A binder at this site faces a mixed chemical problem: aromatic and aliphatic side chains lie among glutamates and loops with exposed backbone groups. Covering nonpolar surface is generally favorable, but polar groups that lose their water need new partners. The target is an AbiEi antitoxin C-terminal domain-containing protein from the TACK group.

Target sequence: MHLHEIREALESSGRLVFDVKQISVLLGVPRSHAKVYAARLVSKNWAWRPRRGIIALTEDEFVLATQLVEPSYISMHSALYLHGILDQVPAFIECVTTRQSLNLREIGICYRRISPVIFFGYSRLDRQKSYVHVAAPEKAVLDMVYFGYQPPNDVELDLNMLRRMADRFSLLDSPRARRVARWVRKLAD

The starting design is a 94-residue minibinder that meets the target mainly through its third helix.

Starting sequence: MFNKYDFEKLLKDKSKSKEELIKIGEKQFKEAIKLYKETTKEFEEAIKKAEKLKPGDHNKKYPLKFRFRAIERMFAYIENQLKNIKKFFKKLLS

The two are predicted to dock like this:
């Protein structure tokens, strides 16, 4: 296969970040062939390696963030930035995941582990001919409270949605989940 | 991060003395300066790596691009925090 054909086949999936297994499945080739194709894309500067065994066809750190570690979604200040609610991106792109927490300081992406019980309240957004997974504004704020951040003062939020989401946090027996519940109750004022 | 305090709420908090509020602001300022020094060091290290970057060394090029963008975001964050601290002291001491 020519490199242009390989690139087009990978991009047609809607993903821009791949491991060897994903390349193998998408191209219908053995993993040994997929490794060679990945190496050729990298050697021709059509891809790069954000981590061992992974190639990226994108320089967009938001698209990279939720495709590099899965499952994950962008939350907190970074989600509010993507929604146009905040003007300034935080120092790290803030993600949550059900996998192990991971701080990729070299590329400015941070993943914090949460329980699968509260892994919700995000959607897929189109970006750069691909996608990101991003928390709704309400869930981004609840994730902030959960992790001990101070939420922004001027964000208009759907109170009914906040209450429904907070009910999911109440299924957890933890101080962080109780902090979320207390915070939402005070908003009734 | 040093986003523990809502400075507007602190200025309205009658349970804290002016001396306590000054100490909180001073601590936040010292933390911002420490982070600035650390970020400056990371920037200098990234520049040194960029100076050693050879043409066609694309596997080192892209992580450096992401690192410079992350450093830029950190400087912007620190600048905003220093602005908020200055505003806090102006209101507290006026």
């Amino acid at each position: 296969m020519h490199l242009h054909e390989i690139r087009e086949a990978l991009e047609s999936s809607g993903r821009l970040v791949f491991d060897v297994k994903q390349i193998s499945v998408l191209l219908g080739v053995p993993r040994s062939h997929a490794k060679v194709y990945a190496a050729r894309l990298v050697s021709k500067n059509w891809a790069w390696r954000p981590r061992r065994g992974i190639i990226a066809l994108t320089e967009d750190e938001f698209v990279l963030a939720t495709q590099l570690v899965e499952p994950s979604y962008i939350s907190m200040h970074s989600a509010l930035y993507l929604h146009g609610i905040l003007d300034q991106v935080p120092a790290f792109i803030e993600c949550v995941t059900t996998r192990q927490s991971l701080n990729l300081r070299e590329i400015g992406i941070c993943y914090r582990r949460i329980s699968p019980v509260i892994f919700f309240g995000y959607s897929r957004l189109d970006r750069q001919k691909s996608y990101v997974h991003v928390a709704a504004p309400e869930k981004a704020v609840l994730d902030m409270v959960y992790f001990g951040y101070q939420p922004p003062n001027d964000v208009e939020l759907d109170l009914n949605m906040l209450r429904r989401m907070a009910d999911r946090f109440s299924l957890l027996d933890s101080p962080r989940a109780r902090r979320v519940a207390r915070w939402v109750r005070k908003l009734a004022d | 991060m040093f986003n523990k305090y809502d400075f507007e709420k602190l200025l309205k908090d009658k349970s804290k003395s002016k001396e306590e509020l000054i100490k909180i602001g001073e601590k936040q300022f010292k933390e911002a300066i420490k982070l600035y020094k650390e970020t400056t060091k990371e920037f200098e290290e990234a520049i040194k790596k960029a100076e050693k970057l050879k043409p066609g060394d694309h596997n080192k090029k892209y992580p450096l691009k992401f690192r410079f963008r992350a450093i830029e975001r950190m400087f912007a964050y620190i600048e905003n925090q220093l602005k908020n601290i200055k505003k806090f002291f102006k209101k507290l001491l006026s």

All structures and outcomes here are computed, so the rankings describe predicted interface quality and rest on no experiment. Each candidate is made from the working design, the best so far, and compared with it. Mutations always refer to the binder.

## Candidate 1: position 69

The mutation p.Arg69His replaces a helix 3 arginine that forms a salt bridge with target Glu61 and a hydrogen bond to the backbone of target Glu59. Computed binding stays about level, and the working design is unchanged. Histidine rests against Glu61 and hydrogen-bonds to it, which may offset the lost interactions.

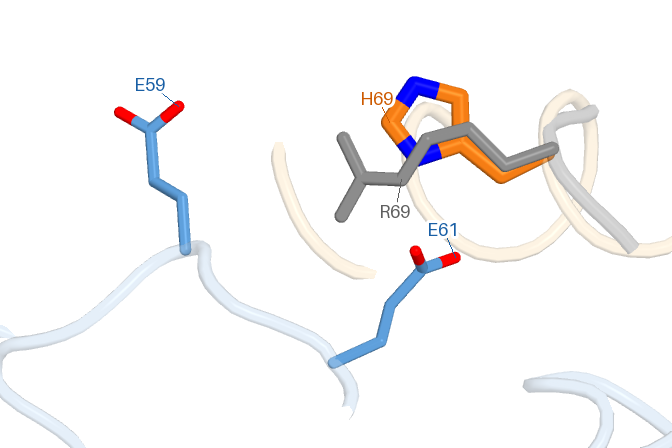
The p.Arg69His site, with the old side chain in gray, the new one in orange, and target Glu59 and Glu61 in blue. Only one of the repeated predictions is pictured each time, with dashes for its possible hydrogen bonds; the description keeps to bonds found in a majority of the models.

## Candidate 2: position 74

In p.Met74Ala, a helix 3 methionine lying against target Ala91 and Phe92 is shortened. The candidate ranks about the same and is set aside. Alanine only grazes Ala91, and binder Arg73 loses its contacts with that residue. Binder Tyr5 and Lys9 gain packing elsewhere, perhaps compensating.

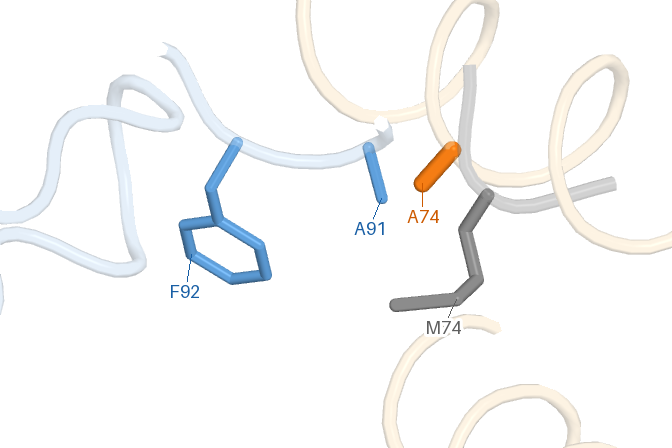
The p.Met74Ala site beside target Ala91 and Phe92.

## Candidate 3: positions 59 and 74

The pair p.Asn59Tyr/p.Met74Leu alters two helix 3 residues: the asparagine touches target Val42, and the methionine touches target Ala91 and Phe92. Predicted affinity hardly moves, so neither mutation is kept. Tyrosine still meets Val42, leucine retains only Phe92, and binder Asn80 gains a hydrogen bond to target Gln88. The separate effects are unknown.

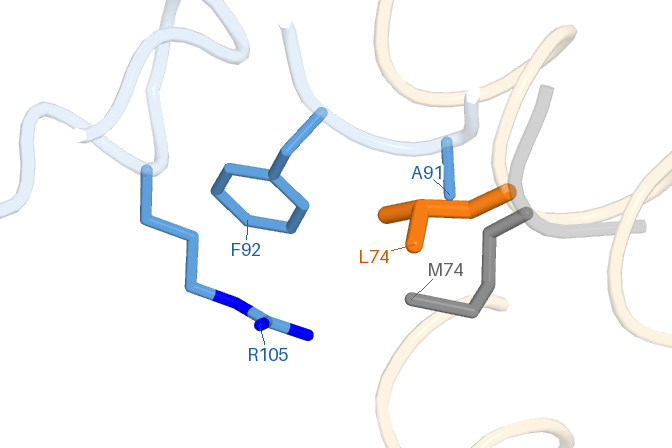
The p.Met74Leu site with target Ala91, Phe92 and Arg105.

## Candidate 4: position 73

With p.Arg73Leu, helix 3 exchanges an arginine that pairs with target Glu61, lies against target Val89 and Ala91, and hydrogen-bonds to the target backbone at Ala91 and Gly108. Computed binding goes down, and arginine stays. No reliable bound arrangement emerges. A likely reason is that leucine can supply neither the charge nor the hydrogen bonds.

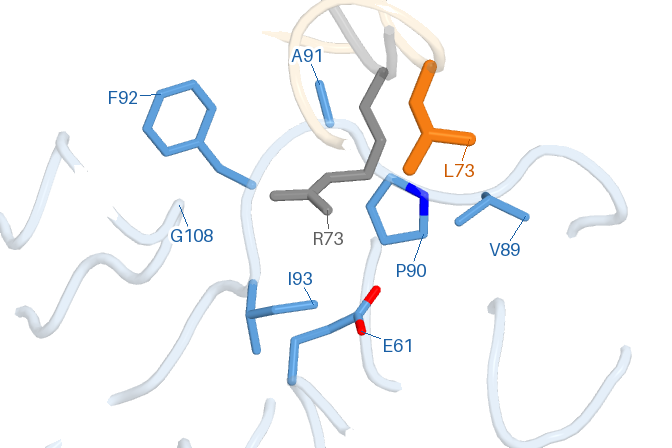
The p.Arg73Leu site among target residues including Glu61, Val89, Ala91 and Gly108.

## Candidate 5: position 66

The mutation p.Phe66Arg replaces a helix 3 ring that contacts target Trp48, Leu64 and Ile107, along with Glu59 and Glu61. This candidate ranks lower and is dropped. Its placement on the target is too uncertain to assign contacts. Despite the nearby glutamates, the position probably needs a nonpolar group, since burying a charge against hydrophobic residues is costly.

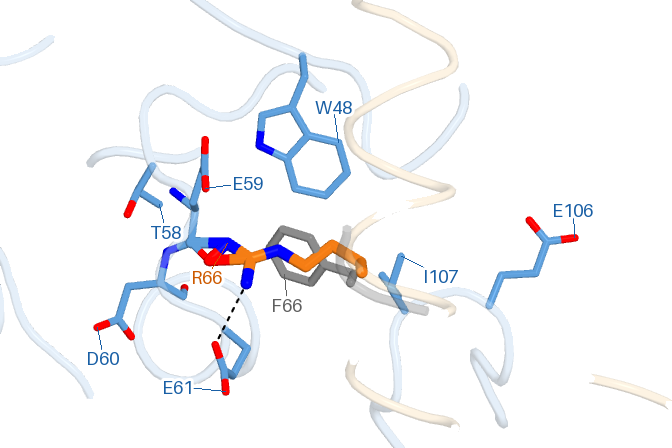
The p.Phe66Arg site with target residues including Trp48, Glu59, Glu61 and Ile107.

## Candidate 6: position 74

In p.Met74Tyr, an aromatic ring replaces the methionine beside target Ala91 and Phe92. Predicted affinity is essentially unchanged, and methionine remains. Tyrosine keeps both contacts and reaches target Arg105, hydrogen-bonding to its backbone. With alanine also ranking alike, this position seems tolerant of size, and added contacts need not bring a gain.

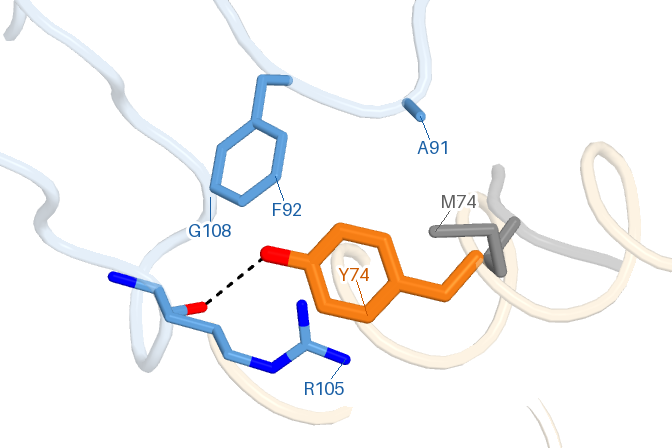
The p.Met74Tyr site with target Ala91, Phe92, Arg105 and Gly108.

## Candidate 7: position 1

At the binder's amino terminus, p.Met1Val changes a loop residue that touches target Ala91. The ranking is similar, so the mutation is not retained. Valine has no persistent target contact, suggesting that the original one contributes little.

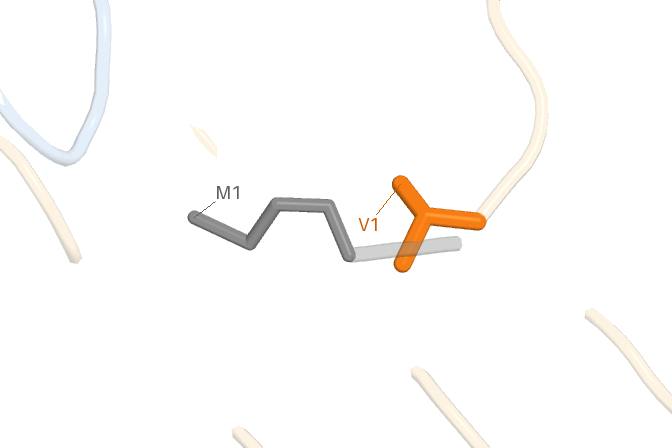
The p.Met1Val site, with the old binder overlaid on the new pose and no target residue near enough to draw.

## Candidate 8: position 65

The mutation p.Lys65Gln substitutes a neutral amide for a helix 3 lysine that forms a salt bridge with target Glu59. Computed binding holds steady, and the working design keeps lysine. Glutamine makes only marginal contact with Glu59. The bridge may be worth little because water competes well for both charges.

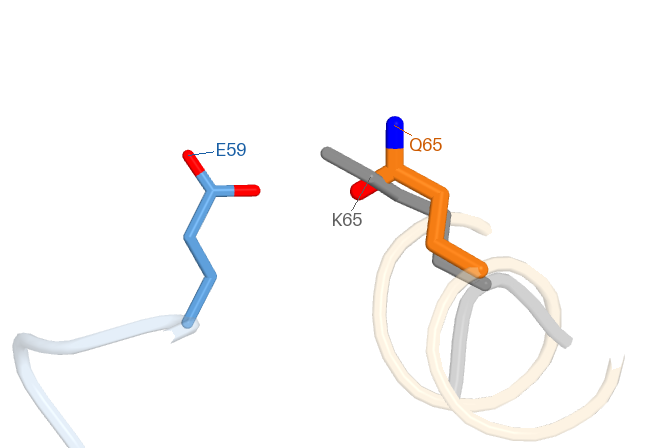
The p.Lys65Gln site beside target Glu59.

## Candidate 9: position 73

With p.Arg73Tyr, a ring replaces the arginine that links target Glu61 with the target backbone at Ala91 and Gly108. Predicted affinity decreases, and the candidate is discarded. As with leucine, the complex cannot be modelled with confidence. Bulk and a hydroxyl apparently cannot stand in for a positive group that donates several hydrogen bonds.

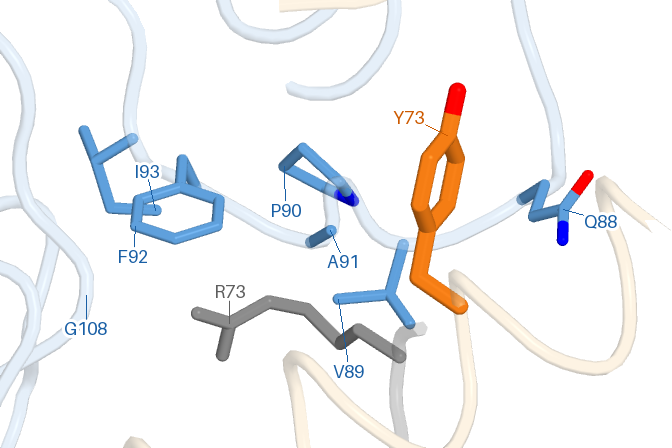
The p.Arg73Tyr site among target residues including Gln88, Val89, Ala91 and Gly108.

## Candidate 10: position 62

In p.Tyr62Ile, the outgoing helix 3 tyrosine lies against target Asn45, Trp48 and Glu59, hydrogen-bonding to Asn45 and Glu59. Computed binding goes up, and this becomes the working design. Isoleucine contacts Trp48 and Glu59 without those bonds. The backbone of binder Gly56 now bonds to Asn45, while binder Arg73 loses its bond to target Gly108. A compact hydrophobic side chain may fit better beside the tryptophan, though the contacts alone do not explain the gain.

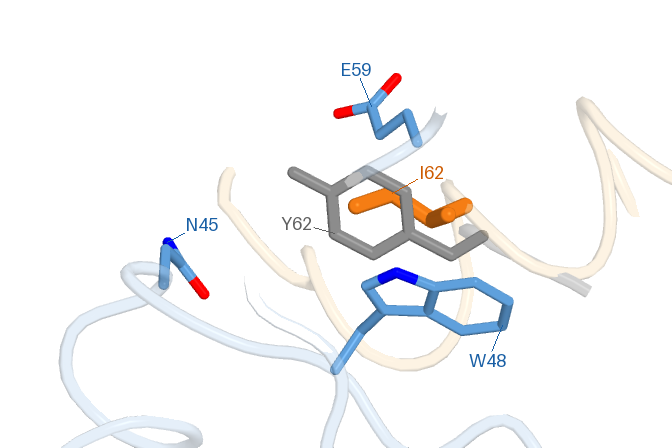
The p.Tyr62Ile site with target Asn45, Trp48 and Glu59.

## Candidate 11: position 63

The mutation p.Pro63Leu changes the next residue in helix 3, a proline touching target Trp48. The candidate ranks higher and is carried forward. Leucine keeps that contact, and binder Asn59 now settles against target Trp48 and Arg49, although the bond from binder Gly56 disappears. Leucine plausibly covers the indole better, and it favors a helix more than proline does.

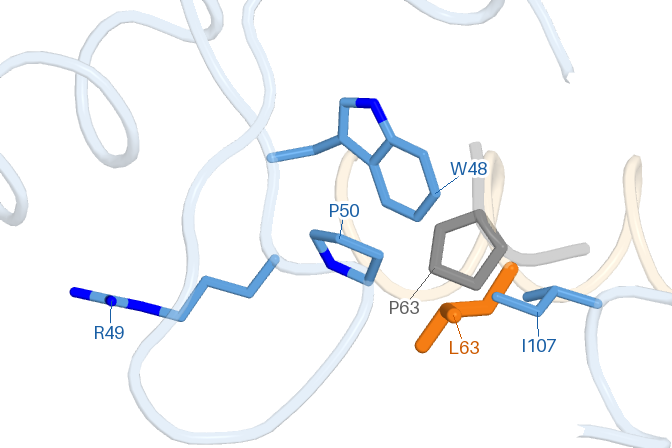
The p.Pro63Leu site with target Trp48, Arg49, Pro50 and Ile107.

## Candidate 12: position 58

Early in helix 3, p.His58Ser replaces a histidine resting on target Asn45. There is no clear change in predicted affinity, and histidine stays. Serine hydrogen-bonds to Asn45, while binder Arg67 loses its salt bridge with target Glu106, so the changes may cancel.

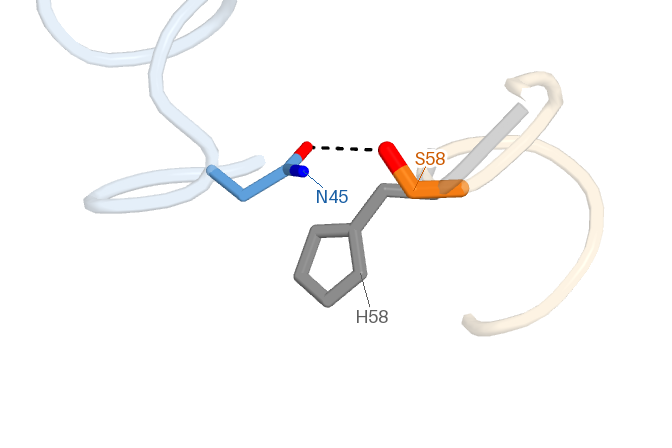
The p.His58Ser site beside target Asn45.

## Candidate 13: position 67

The mutation p.Arg67Asp reverses a charge on helix 3. The arginine lies against target Glu106, forming a salt bridge and a backbone-to-backbone hydrogen bond, and also bonds to the backbone of target Arg105 despite their like charges. Computed binding goes down, so arginine is retained. Aspartate scarcely reaches Glu106, probably because it is short and repelled by the carboxylate.

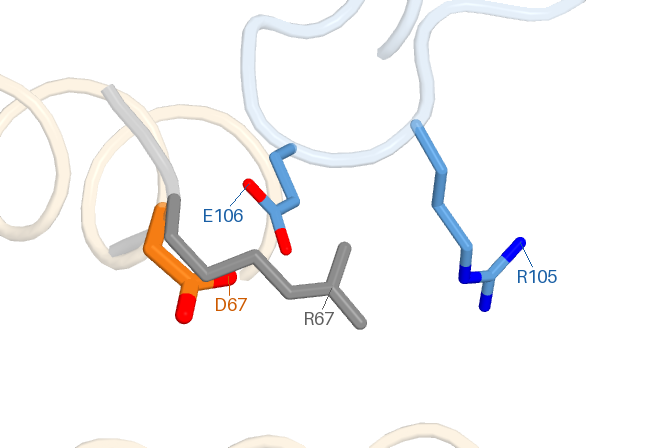
The p.Arg67Asp site with target Arg105 and Glu106.

## Candidate 14: position 6

On helix 1, p.Asp6Glu lengthens an acidic residue that touches target Gln150 and hydrogen-bonds to target Asn153. Predicted affinity increases, and the mutation joins the working design. Glutamate keeps only the Gln150 contact, but binder Asn3 now bonds to that residue's backbone, and binder Tyr5 meets target Gln150 and Pro151. The benefit may be indirect, through better seating of the helix against this loop.

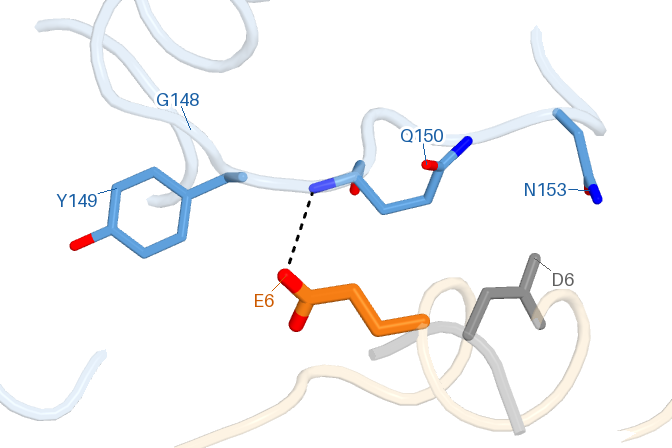
The p.Asp6Glu site with target Gly148, Tyr149, Gln150 and Asn153.

## Candidate 15: positions 59 and 66

The pair p.Asn59Gln/p.Phe66Leu lies on helix 3. The asparagine contacts target Trp48 and Arg49, bonding to the latter's backbone, while the phenylalanine touches target Trp48, Glu59, Glu61, Leu64 and Ile107. This candidate ranks higher, and both mutations are kept.

Glutamine preserves the asparagine's interactions, and leucine keeps the hydrophobic partners while leaving the glutamates. Binder Ala70 and Arg73 gain contacts with target Ile107, and binder His58 bonds to the backbone of target Asn45. A smaller nonpolar residue may let the helix sit closer, but neither mutation can be credited alone.

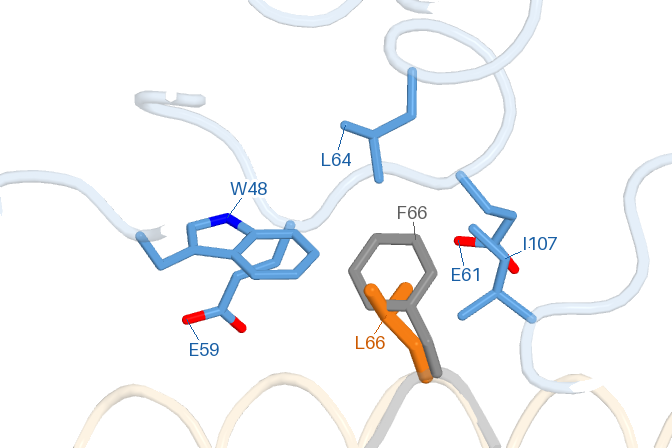
The p.Phe66Leu site with target Trp48, Glu59, Glu61, Leu64 and Ile107.

## Candidate 16: position 44

In p.Glu44Lys, the charge is reversed at a helix 2 residue with no lasting target contact. Computed binding is much the same, and the working design stands. Lysine also finds no steady partner, which probably explains the indifference.

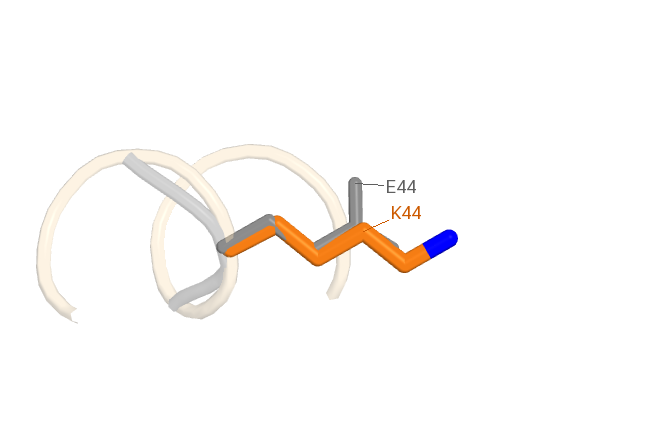
The p.Glu44Lys site, with no target residue near enough to draw.

## The resulting design

Candidate 15 is the best overall, carrying p.Asp6Glu/p.Asn59Gln/p.Tyr62Ile/p.Pro63Leu/p.Phe66Leu. It ranks far higher than the start, and its interface is predicted with confidence.

Final sequence: MFNKYEFEKLLKDKSKSKEELIKIGEKQFKEAIKLYKETTKEFEEAIKKAEKLKPGDHQKKILLKLRFRAIERMFAYIENQLKNIKKFFKKLLS

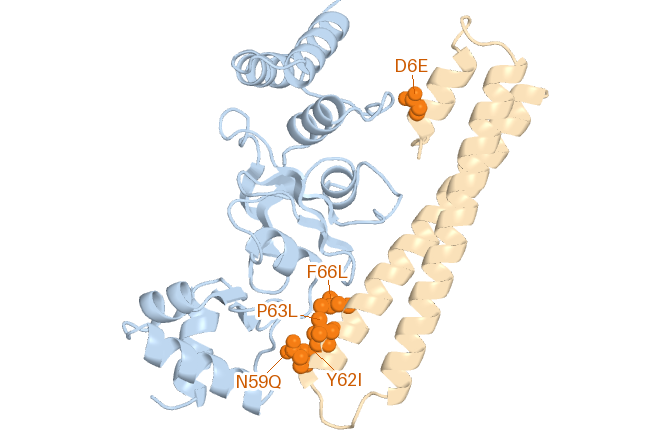
The final complex, with the target in pale blue, the binder in pale orange, and side chains that differ from the start as orange spheres.

## What this target wants

The predictions favor aliphatic side chains at binder positions 62, 63 and 66, gathered around target Trp48, with position 66 also reaching target Leu64 and Ile107. Beside this cluster, an amide at binder position 59 bonds to the target backbone. They also favor arginine at binder positions 67 and 73, pairing with target Glu106 and Glu61 respectively while bonding to nearby backbone. On helix 1, glutamate is preferred to aspartate at position 6, within a second patch that meets the target loop from Gln150 to Asp154.

Binder positions 1, 44, 58, 65, 69 and 74 tolerate the substitutions tried, with no clear predicted benefit. The changes to avoid, according to the predictions, are a positive charge at 66, an acidic residue at 67, and leucine or tyrosine in place of the arginine at 73.